Side-chain swaps in a minibinder against a carboxymuconolactone decarboxylase family protein

The target is a bacterial protein of the carboxymuconolactone decarboxylase family, or possibly one domain of it. Its site is mostly helical and mixes aromatic, aliphatic and polar side chains.

Target sequence: MTVDFTDQLDPTAKKEFHRRYYQSWSSFWKDLKYLLSNRSQIKTAMSSPQLNPAFRERLMLAVTEVNLCRYCRTFHVGQARQAGISIEEITVYLKGIIPVEVPDEQKLAVCYAKHWAETNSQPDPDYIDQVKETYGDDGFKAINMVLRMITMGNLLGNTWDYLLFKISFGQWGQ

The binder has 64 residues, with an N-terminal loop, two helices and a short tail.

Starting sequence: DYFYFDFGDDDEDKEEARRQFIFNFLNGLEKALENFDDPEKSFEYLFIPLMFLLFYLIYFPDDE

Backbone model:
């Protein structure tokens, strides 16, 4: 079986969309139903003293730079600045790595957020156990809710870009 | 999106959160209209108000 390099050399080769997006209605509905069924946990996560705004924005940046939602990136950079995160720290997230500026007590969770996104929401059980041990069950639930919310936003933005990509025959949405 | 703001329980924090959702919704519509002559950019900007509407409905379903 030959490796197909002709797509890279052929000026008429089809463009491909490489970002994660919702490939089916049922996938989106499953994520939406989870959030609608757990609204109280959303409120708890977003008002949690343990998850201050800067912490939540760090989690969201870490996930967003795995999924590469263009709209979410623009918005999250602004929100991170409002939450007091420095331009230097934000620039490191945009390179796809976890900044050393992250407070020590938040590093495990921010690294977990990146891992959670990289595994398509199927993190290693050992990593889950570490997060639960460090932040408690309530802290883990709050972190998990933030990750689910940003992931739905990321996939919707990428789905929107996929639609633009398809209706433009590969010219838009990238 | 709404979960990016500090969501406190007092009435002042709730009103600030609503103002930020409305601002971002209207700003997205404005950007789409400003780019009327560039269909790609106009459609890109249209995602913003739709996303804020969706998350607003998730957060404030029975509150006002």
């Amino acid at each position: 079986m030959t490796v197909d390099f002709t797509d890279q050399l052929d000026p008429t080769a089809k463009k491909e969309f490489h970002r994660r997006y919702y490939q089916s209605w049922s996938s989106f509905w499953k994520d939406l139903k989870y959030l609608l069924s757990n609204r109280s946990q959303i409120k708890t996560a977003m008002s949690s003293p343990q998850l201050n705004p800067a912490f939540r924005e760090r989690l969201m940046l870490a996930v967003t730079e795995v999924n590469l939602c263009r709209y979410c990136r623009t918005f999250h950079v602004g929100q991170a600045r409002q939450a007091g995160i420095s331009i230097e720290e934000i620039t490191v997230y945009l390179k796809g790595i976890i900044p050393v500026e992250v407070p020590d007590e938040q590093k495990l969770a921010v690294c977990y957020a990146k891992h959670w996104a990289e595994t398509n929401s199927q993190p290693d059980p050992d990593y889950i156990d570490q997060v639960k041990e460090t932040y408690g069950d309530d802290g883990f639930k709050a972190i998990n809710m933030v990750l689910r919310m940003i992931t739905m936003g990321n996939l919707l933005g990428n789905t929107w870009d996929y639609l633009l990509f398809k209706i433009s025959f590969g010219q838009w949405g990238q | 999106d709404y979960f990016y703001f500090d969501f406190g329980d007092d009435d002042e924090d709730k009103e600030e959160a609503r103002r930020q959702f409305i601002f971002n919704f209207l700003n997205g519509l404005e950007k789409a209209l400003e780019n009327f002559d560039d269909p790609e950019k106009s459609f890109e900007y249209l995602f913003i108000p739709l996303m804020f509407l969706l998350f607003y409905l998730i957060y404030f379903p029975d509150d006002e």

Nothing here is measured in a lab: the structures are predicted, and each effect is judged by computation. Every round alters the incumbent, the best design so far, and its swaps carry forward only if the variant ranks better.

1. What happens with E40F and F47I together? In binder helix 2, E40 touches target W172, while F47 lies against target Y71, L156, G157 and W160. Result: a large predicted loss. The binder can no longer be placed with confidence, so there are no new contacts to interpret, and this round cannot separate the two swaps.

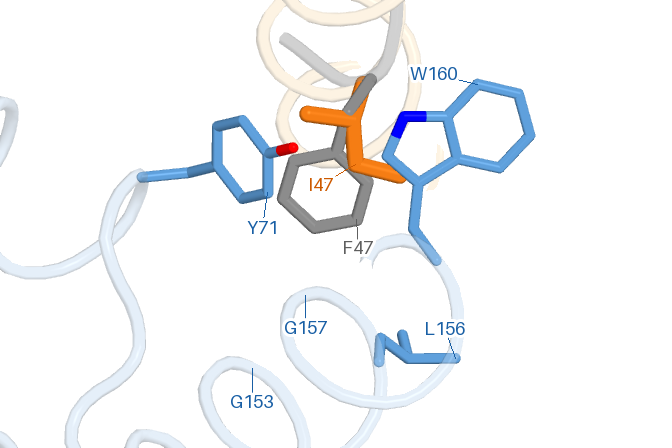
F47I near target Y71, L156, G157 and W160, with the old side chain gray, the new one orange and target residues blue. In every panel, a dashed line is a polar contact in that particular model; the text counts only contacts that most of the models share.

2. How does F43L fare? Binder F43, in helix 2, rests against target L164 and shares a backbone hydrogen bond with target W160. Result: predicted binding is improved, and this becomes the incumbent. Leucine keeps both interactions. The ring appears unnecessary, and a smaller hydrophobic group may fit more easily, though the contacts do not explain the gain.

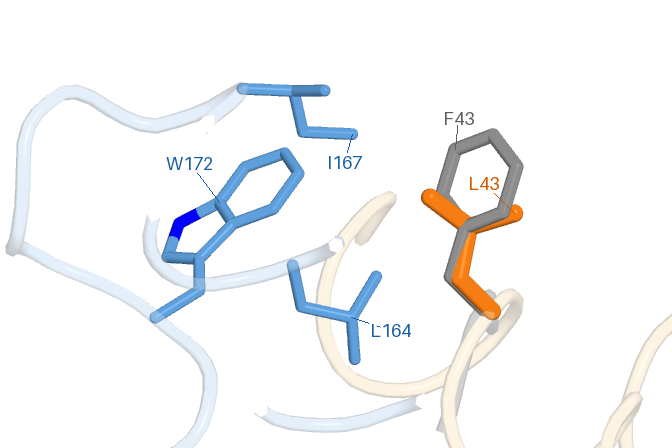
F43L beside target L164, I167 and W172.

3. What does E40I do? It puts a branched hydrocarbon in place of the binder glutamate that touches target W172. Result: the design ranks far worse. Isoleucine still reaches W172, but binder P39 loses its contact with that ring. Branching close to the backbone, or removal of the charge, may shift this end of helix 2.

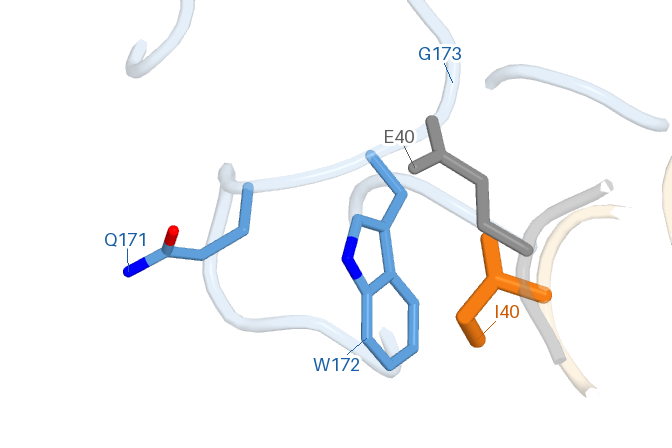
E40I with target Q171, W172 and G173.

4. What comes of P61I? Binder P61 sits in the tail, against target R39. Result: predicted binding is essentially unchanged, so proline stays. Isoleucine also meets R39, and binder Y59 gains a backbone hydrogen bond to it. Binder F5, D9 and I58 lose interactions with target Q79, S47 and L35 respectively, so the changes may offset each other.

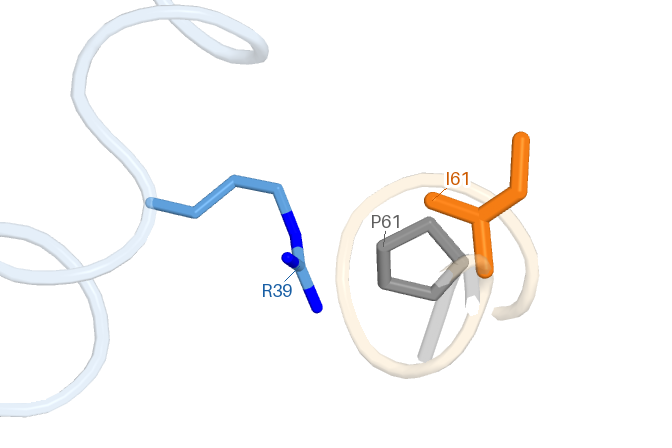
P61I next to target R39.

5. How does the N-terminal loop respond to Y2P? Binder Y2 has no consistent contact with the target at this stage. Result: the variant ranks about level and is set aside. Proline finds no lasting partner either, which probably explains the indifference, although binder D9 loses its contact with target S47.

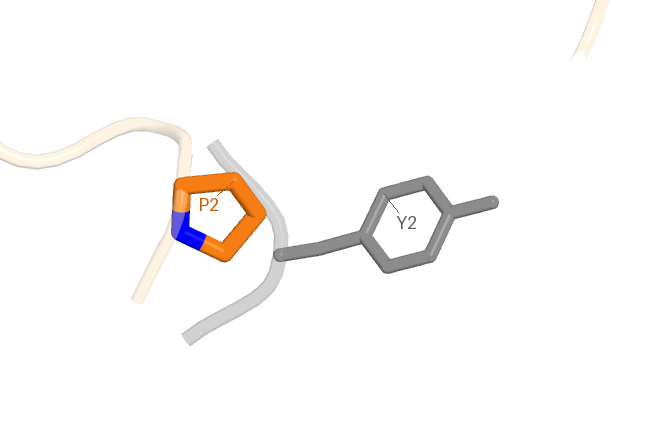
Y2P, with no target residue near enough to draw.

6. What about Y4N in the same loop? Binder Y4 leans on target Q82. Result: no clear predicted gain or loss, and tyrosine remains. Asparagine only grazes target Q79, while binder F5 loses its backbone hydrogen bond to Q79 and binder D9 its contact with target S47. These interactions seem to contribute little in this incumbent.

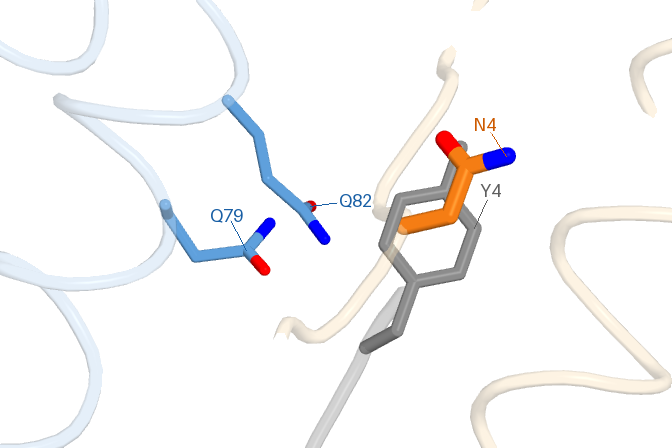
Y4N alongside target Q79 and Q82.

7. What follows from F5I? This binder loop residue shares a backbone hydrogen bond with target Q79. Result: a predicted gain, and F5I joins the incumbent. Isoleucine keeps the bond and takes over from binder F3 against target F75. Binder Y4 now touches target Q79, binder Y59 meets target M46, and binder D9 trades simple contact with target S47 for a hydrogen bond. A compact, branched side chain may seat the loop better.

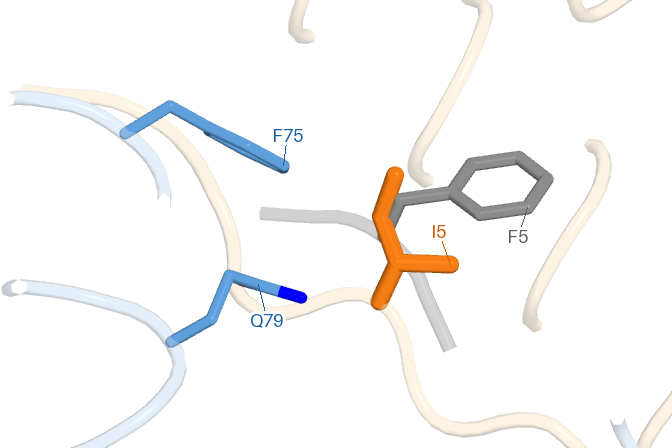
F5I with target F75 and Q79.

8. What do F3P and E30R do as a pair? Binder F3, in the loop, just brushes target F75 and Q79, while E30 in binder helix 1 has no regular target partner. Result: the design ranks better, and both swaps are kept. R30 makes no lasting contact, but P3 forms a backbone hydrogen bond with target Q79. Binder Y2 gains such bonds with target Q79 and Q82, and binder Y4 reaches target P53. Binder I5 leaves target F75, and the bond from binder D9 to target S47 disappears. Proline may stiffen the loop in a useful shape, but neither swap is tested alone.

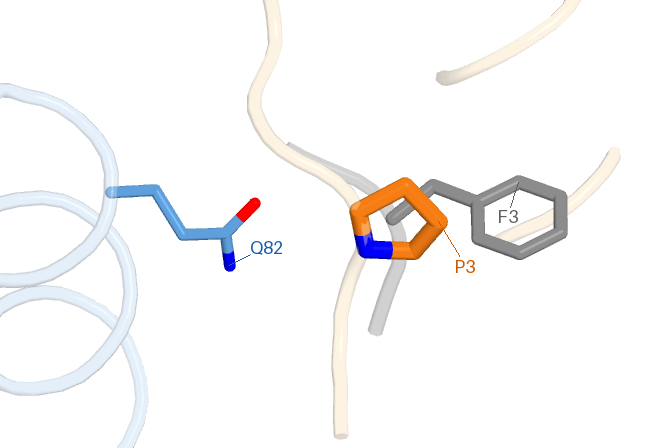
F3P near target Q82.

9. How does M51L compare? Binder M51, midway along helix 2, touches target L156. Result: predicted binding is weaker. Leucine meets target G153 instead. Binder I48 gains contact with target Y71 and F75, but binder P39 and Y59 part from target W172 and M46 respectively. Flexible, unbranched methionine may let both ends of the helix settle.

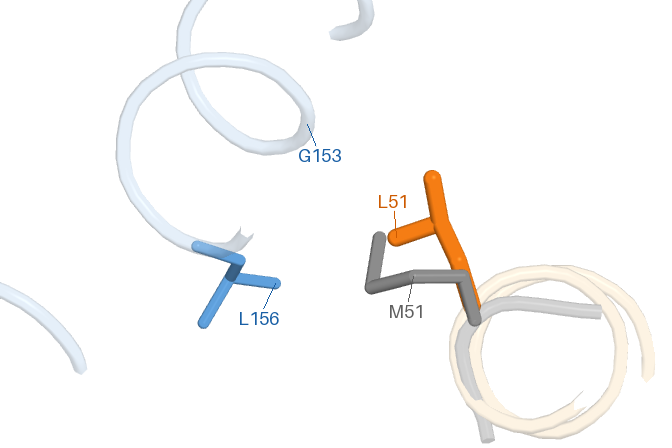
M51L beside target G153 and L156.

10. What is the effect of Y4F with E40V? Binder Y4 touches target P53, Q79 and Q82, with a backbone hydrogen bond to Q82, and binder E40 lies against target W172. Result: the pair ranks worse. F4 keeps all but the Q79 contact, and V40 still meets W172. Binder P39 again loses W172, and binder L46 loses target W160. The resemblance to round 3 suggests E40V is responsible, though Y4F may contribute.

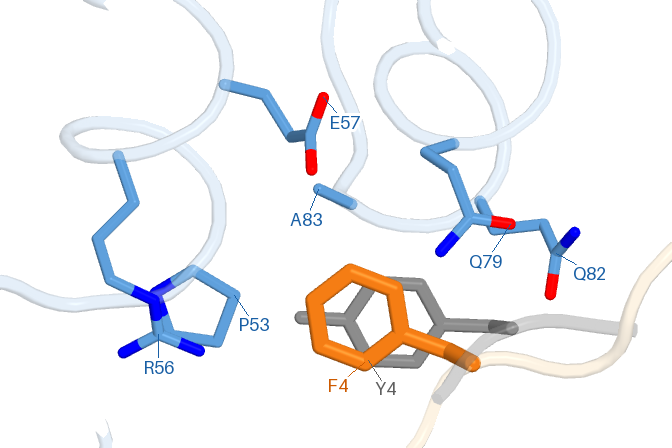
Y4F among target P53, R56, Q79 and Q82.

11. What does F55S change? In helix 2, binder F55 sits against target M149 and M152. Result: predicted binding is reduced. Serine holds no steady contact, and binder Y2 loses its backbone hydrogen bond to target Q79. A small polar side chain probably leaves the greasy methionine patch uncovered.

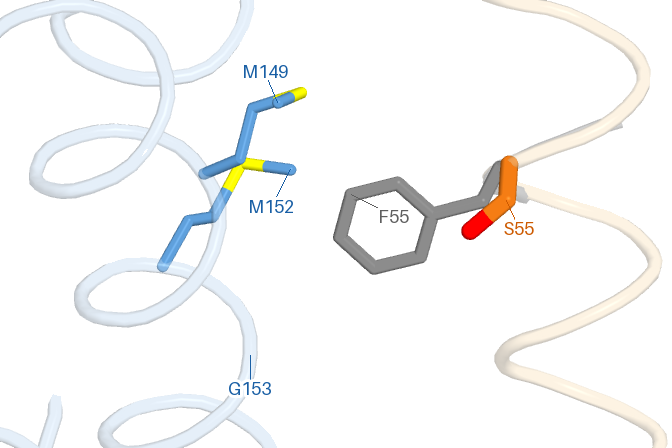
F55S with target M149, M152 and G153.

12. And F55M? The same binder ring, lying on target M149 and M152, gives way to a flexible hydrophobic chain. Result: the ranking hardly moves, and the incumbent keeps phenylalanine. Methionine lightly touches both partners, and binder M51 gains target G153. Binder Y2 loses the same bond as in round 11, which suggests that serine's cost comes from missing hydrophobic bulk.

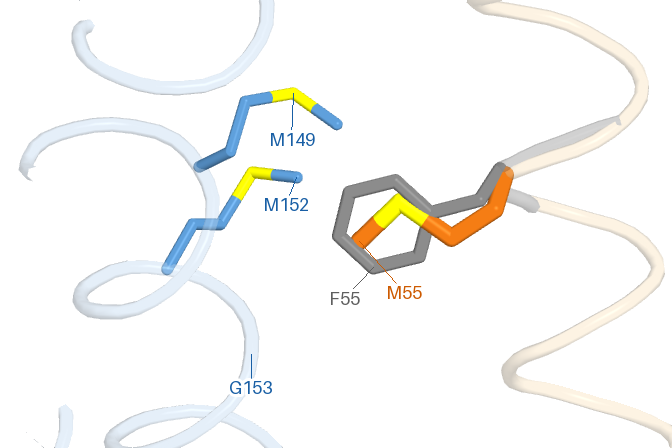
F55M with target M149, M152 and G153.

13. Where does E44I lead? Binder E44, in helix 2, forms a salt bridge with target R70 and touches target Y71. Result: a predicted loss. Isoleucine contacts both residues but cannot pair with arginine's positive charge, so the missing salt bridge is the likely cause.

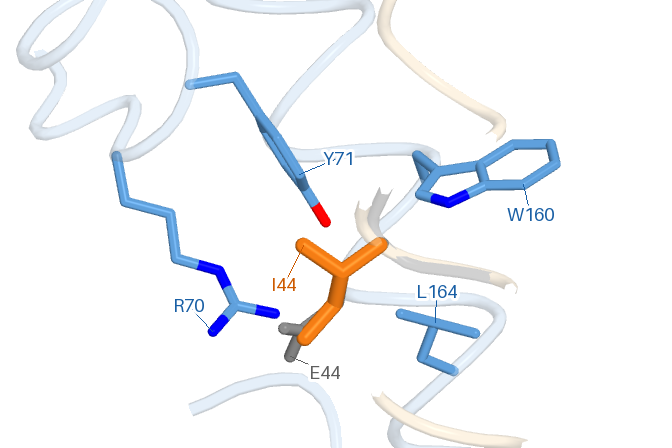
E44I near target R70, Y71, W160 and L164.

14. How does F60A turn out? At the end of helix 2, binder F60 makes only glancing contact with target R39. Result: the variant ranks worse. A60 forms backbone hydrogen bonds with target R39 and K43, binder Y59 exchanges target K43 for M149, and binder Y4 loses target Q79. The contacts give no clear explanation, though the ring may help position its neighbors.

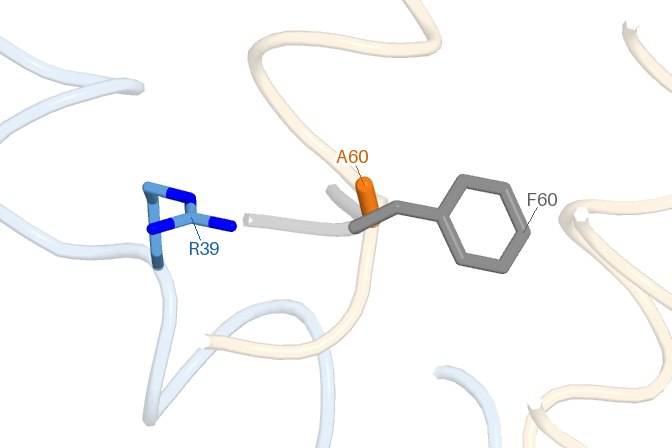
F60A next to target R39.

15. What happens with L46I? Binder L46, in helix 2, rests on target W160. Result: weaker predicted binding. Isoleucine still touches W160, but binder Y59 loses target M46. The two side chains are the same size, so the cost may come from isoleucine branching nearer the backbone, which suits a helix less well.

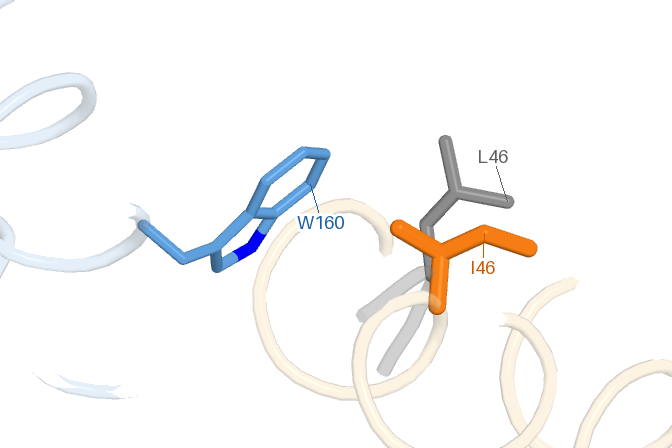
L46I beside target W160.

16. What if L46I is combined with F55M? Binder L46 touches target W160, and binder F55 touches target M149 and M152. Result: predicted binding is reduced. I46 keeps W160, while M55 merely skims M149. Among other shifts, binder Y59 again loses target M46. Rounds 12 and 15 point to L46I as the likelier cause.

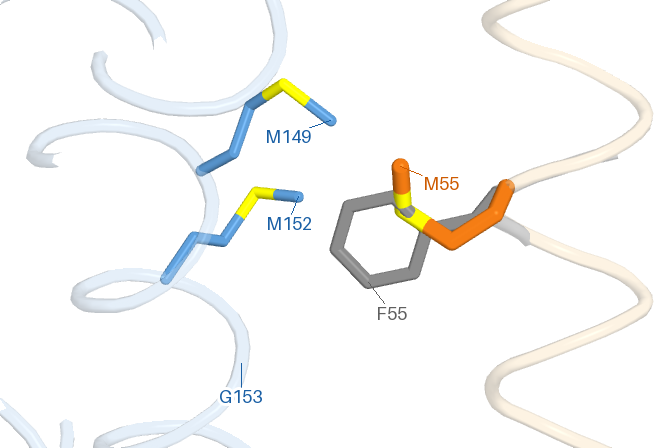
F55M, one of the paired swaps, with target M149, M152 and G153.

17. What does F47G do? It removes the binder side chain lying among target Y71, L156, G157 and W160. Result: the design ranks far worse, and no reliable bound arrangement emerges. The ring probably fills the space over target G157, and glycine may also loosen helix 2. Round 1 fits this reading, although it changes E40 too.

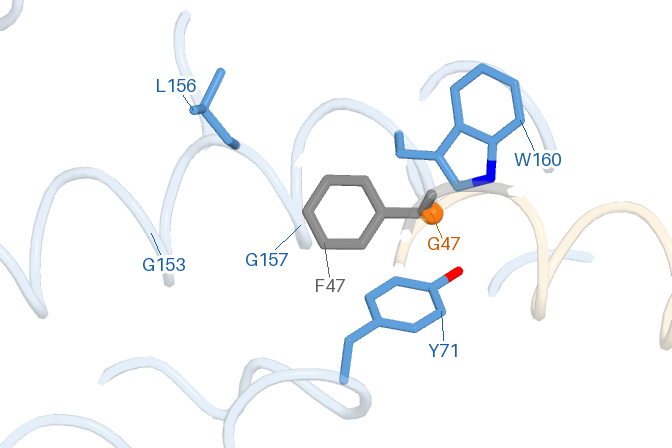
F47G among target Y71, L156, G157 and W160.

The best design is the incumbent from round 8, carrying F3P, F5I, E30R and F43L. It ranks far better than the start, and its interface is predicted with confidence.

Final sequence: DYPYIDFGDDDEDKEEARRQFIFNFLNGLRKALENFDDPEKSLEYLFIPLMFLLFYLIYFPDDE

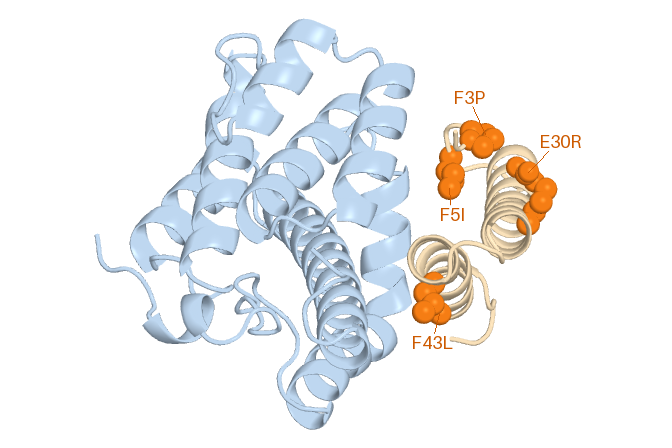
The whole final complex, with the target pale blue, the binder pale orange and side chains that differ from the start as orange spheres.

The predictions favor a binder that lays a long hydrophobic helix face across this target. That means phenylalanine at 47 against target Y71, L156, G157 and W160, leucines at 43 and 46, and methionine at 51. Position 55 needs a sizable hydrophobic side chain, phenylalanine or methionine, facing target M149 and M152. Binder F52, I58 and Y59 extend the modelled interface but are never swapped.

Around that face, the predictions favor glutamate at 44 to pair with target R70, glutamate at 40 beside target W172, and phenylalanine over alanine at 60. They also favor an N-terminal loop with backbone hydrogen bonds to target Q79 and Q82, carrying isoleucine at 5 and proline at 3, the latter tested only alongside E30R. The binder changes to avoid are hydrophobic replacements for glutamates 40 and 44, isoleucine at 46, leucine at 51, serine at 55 and loss of the ring at 47.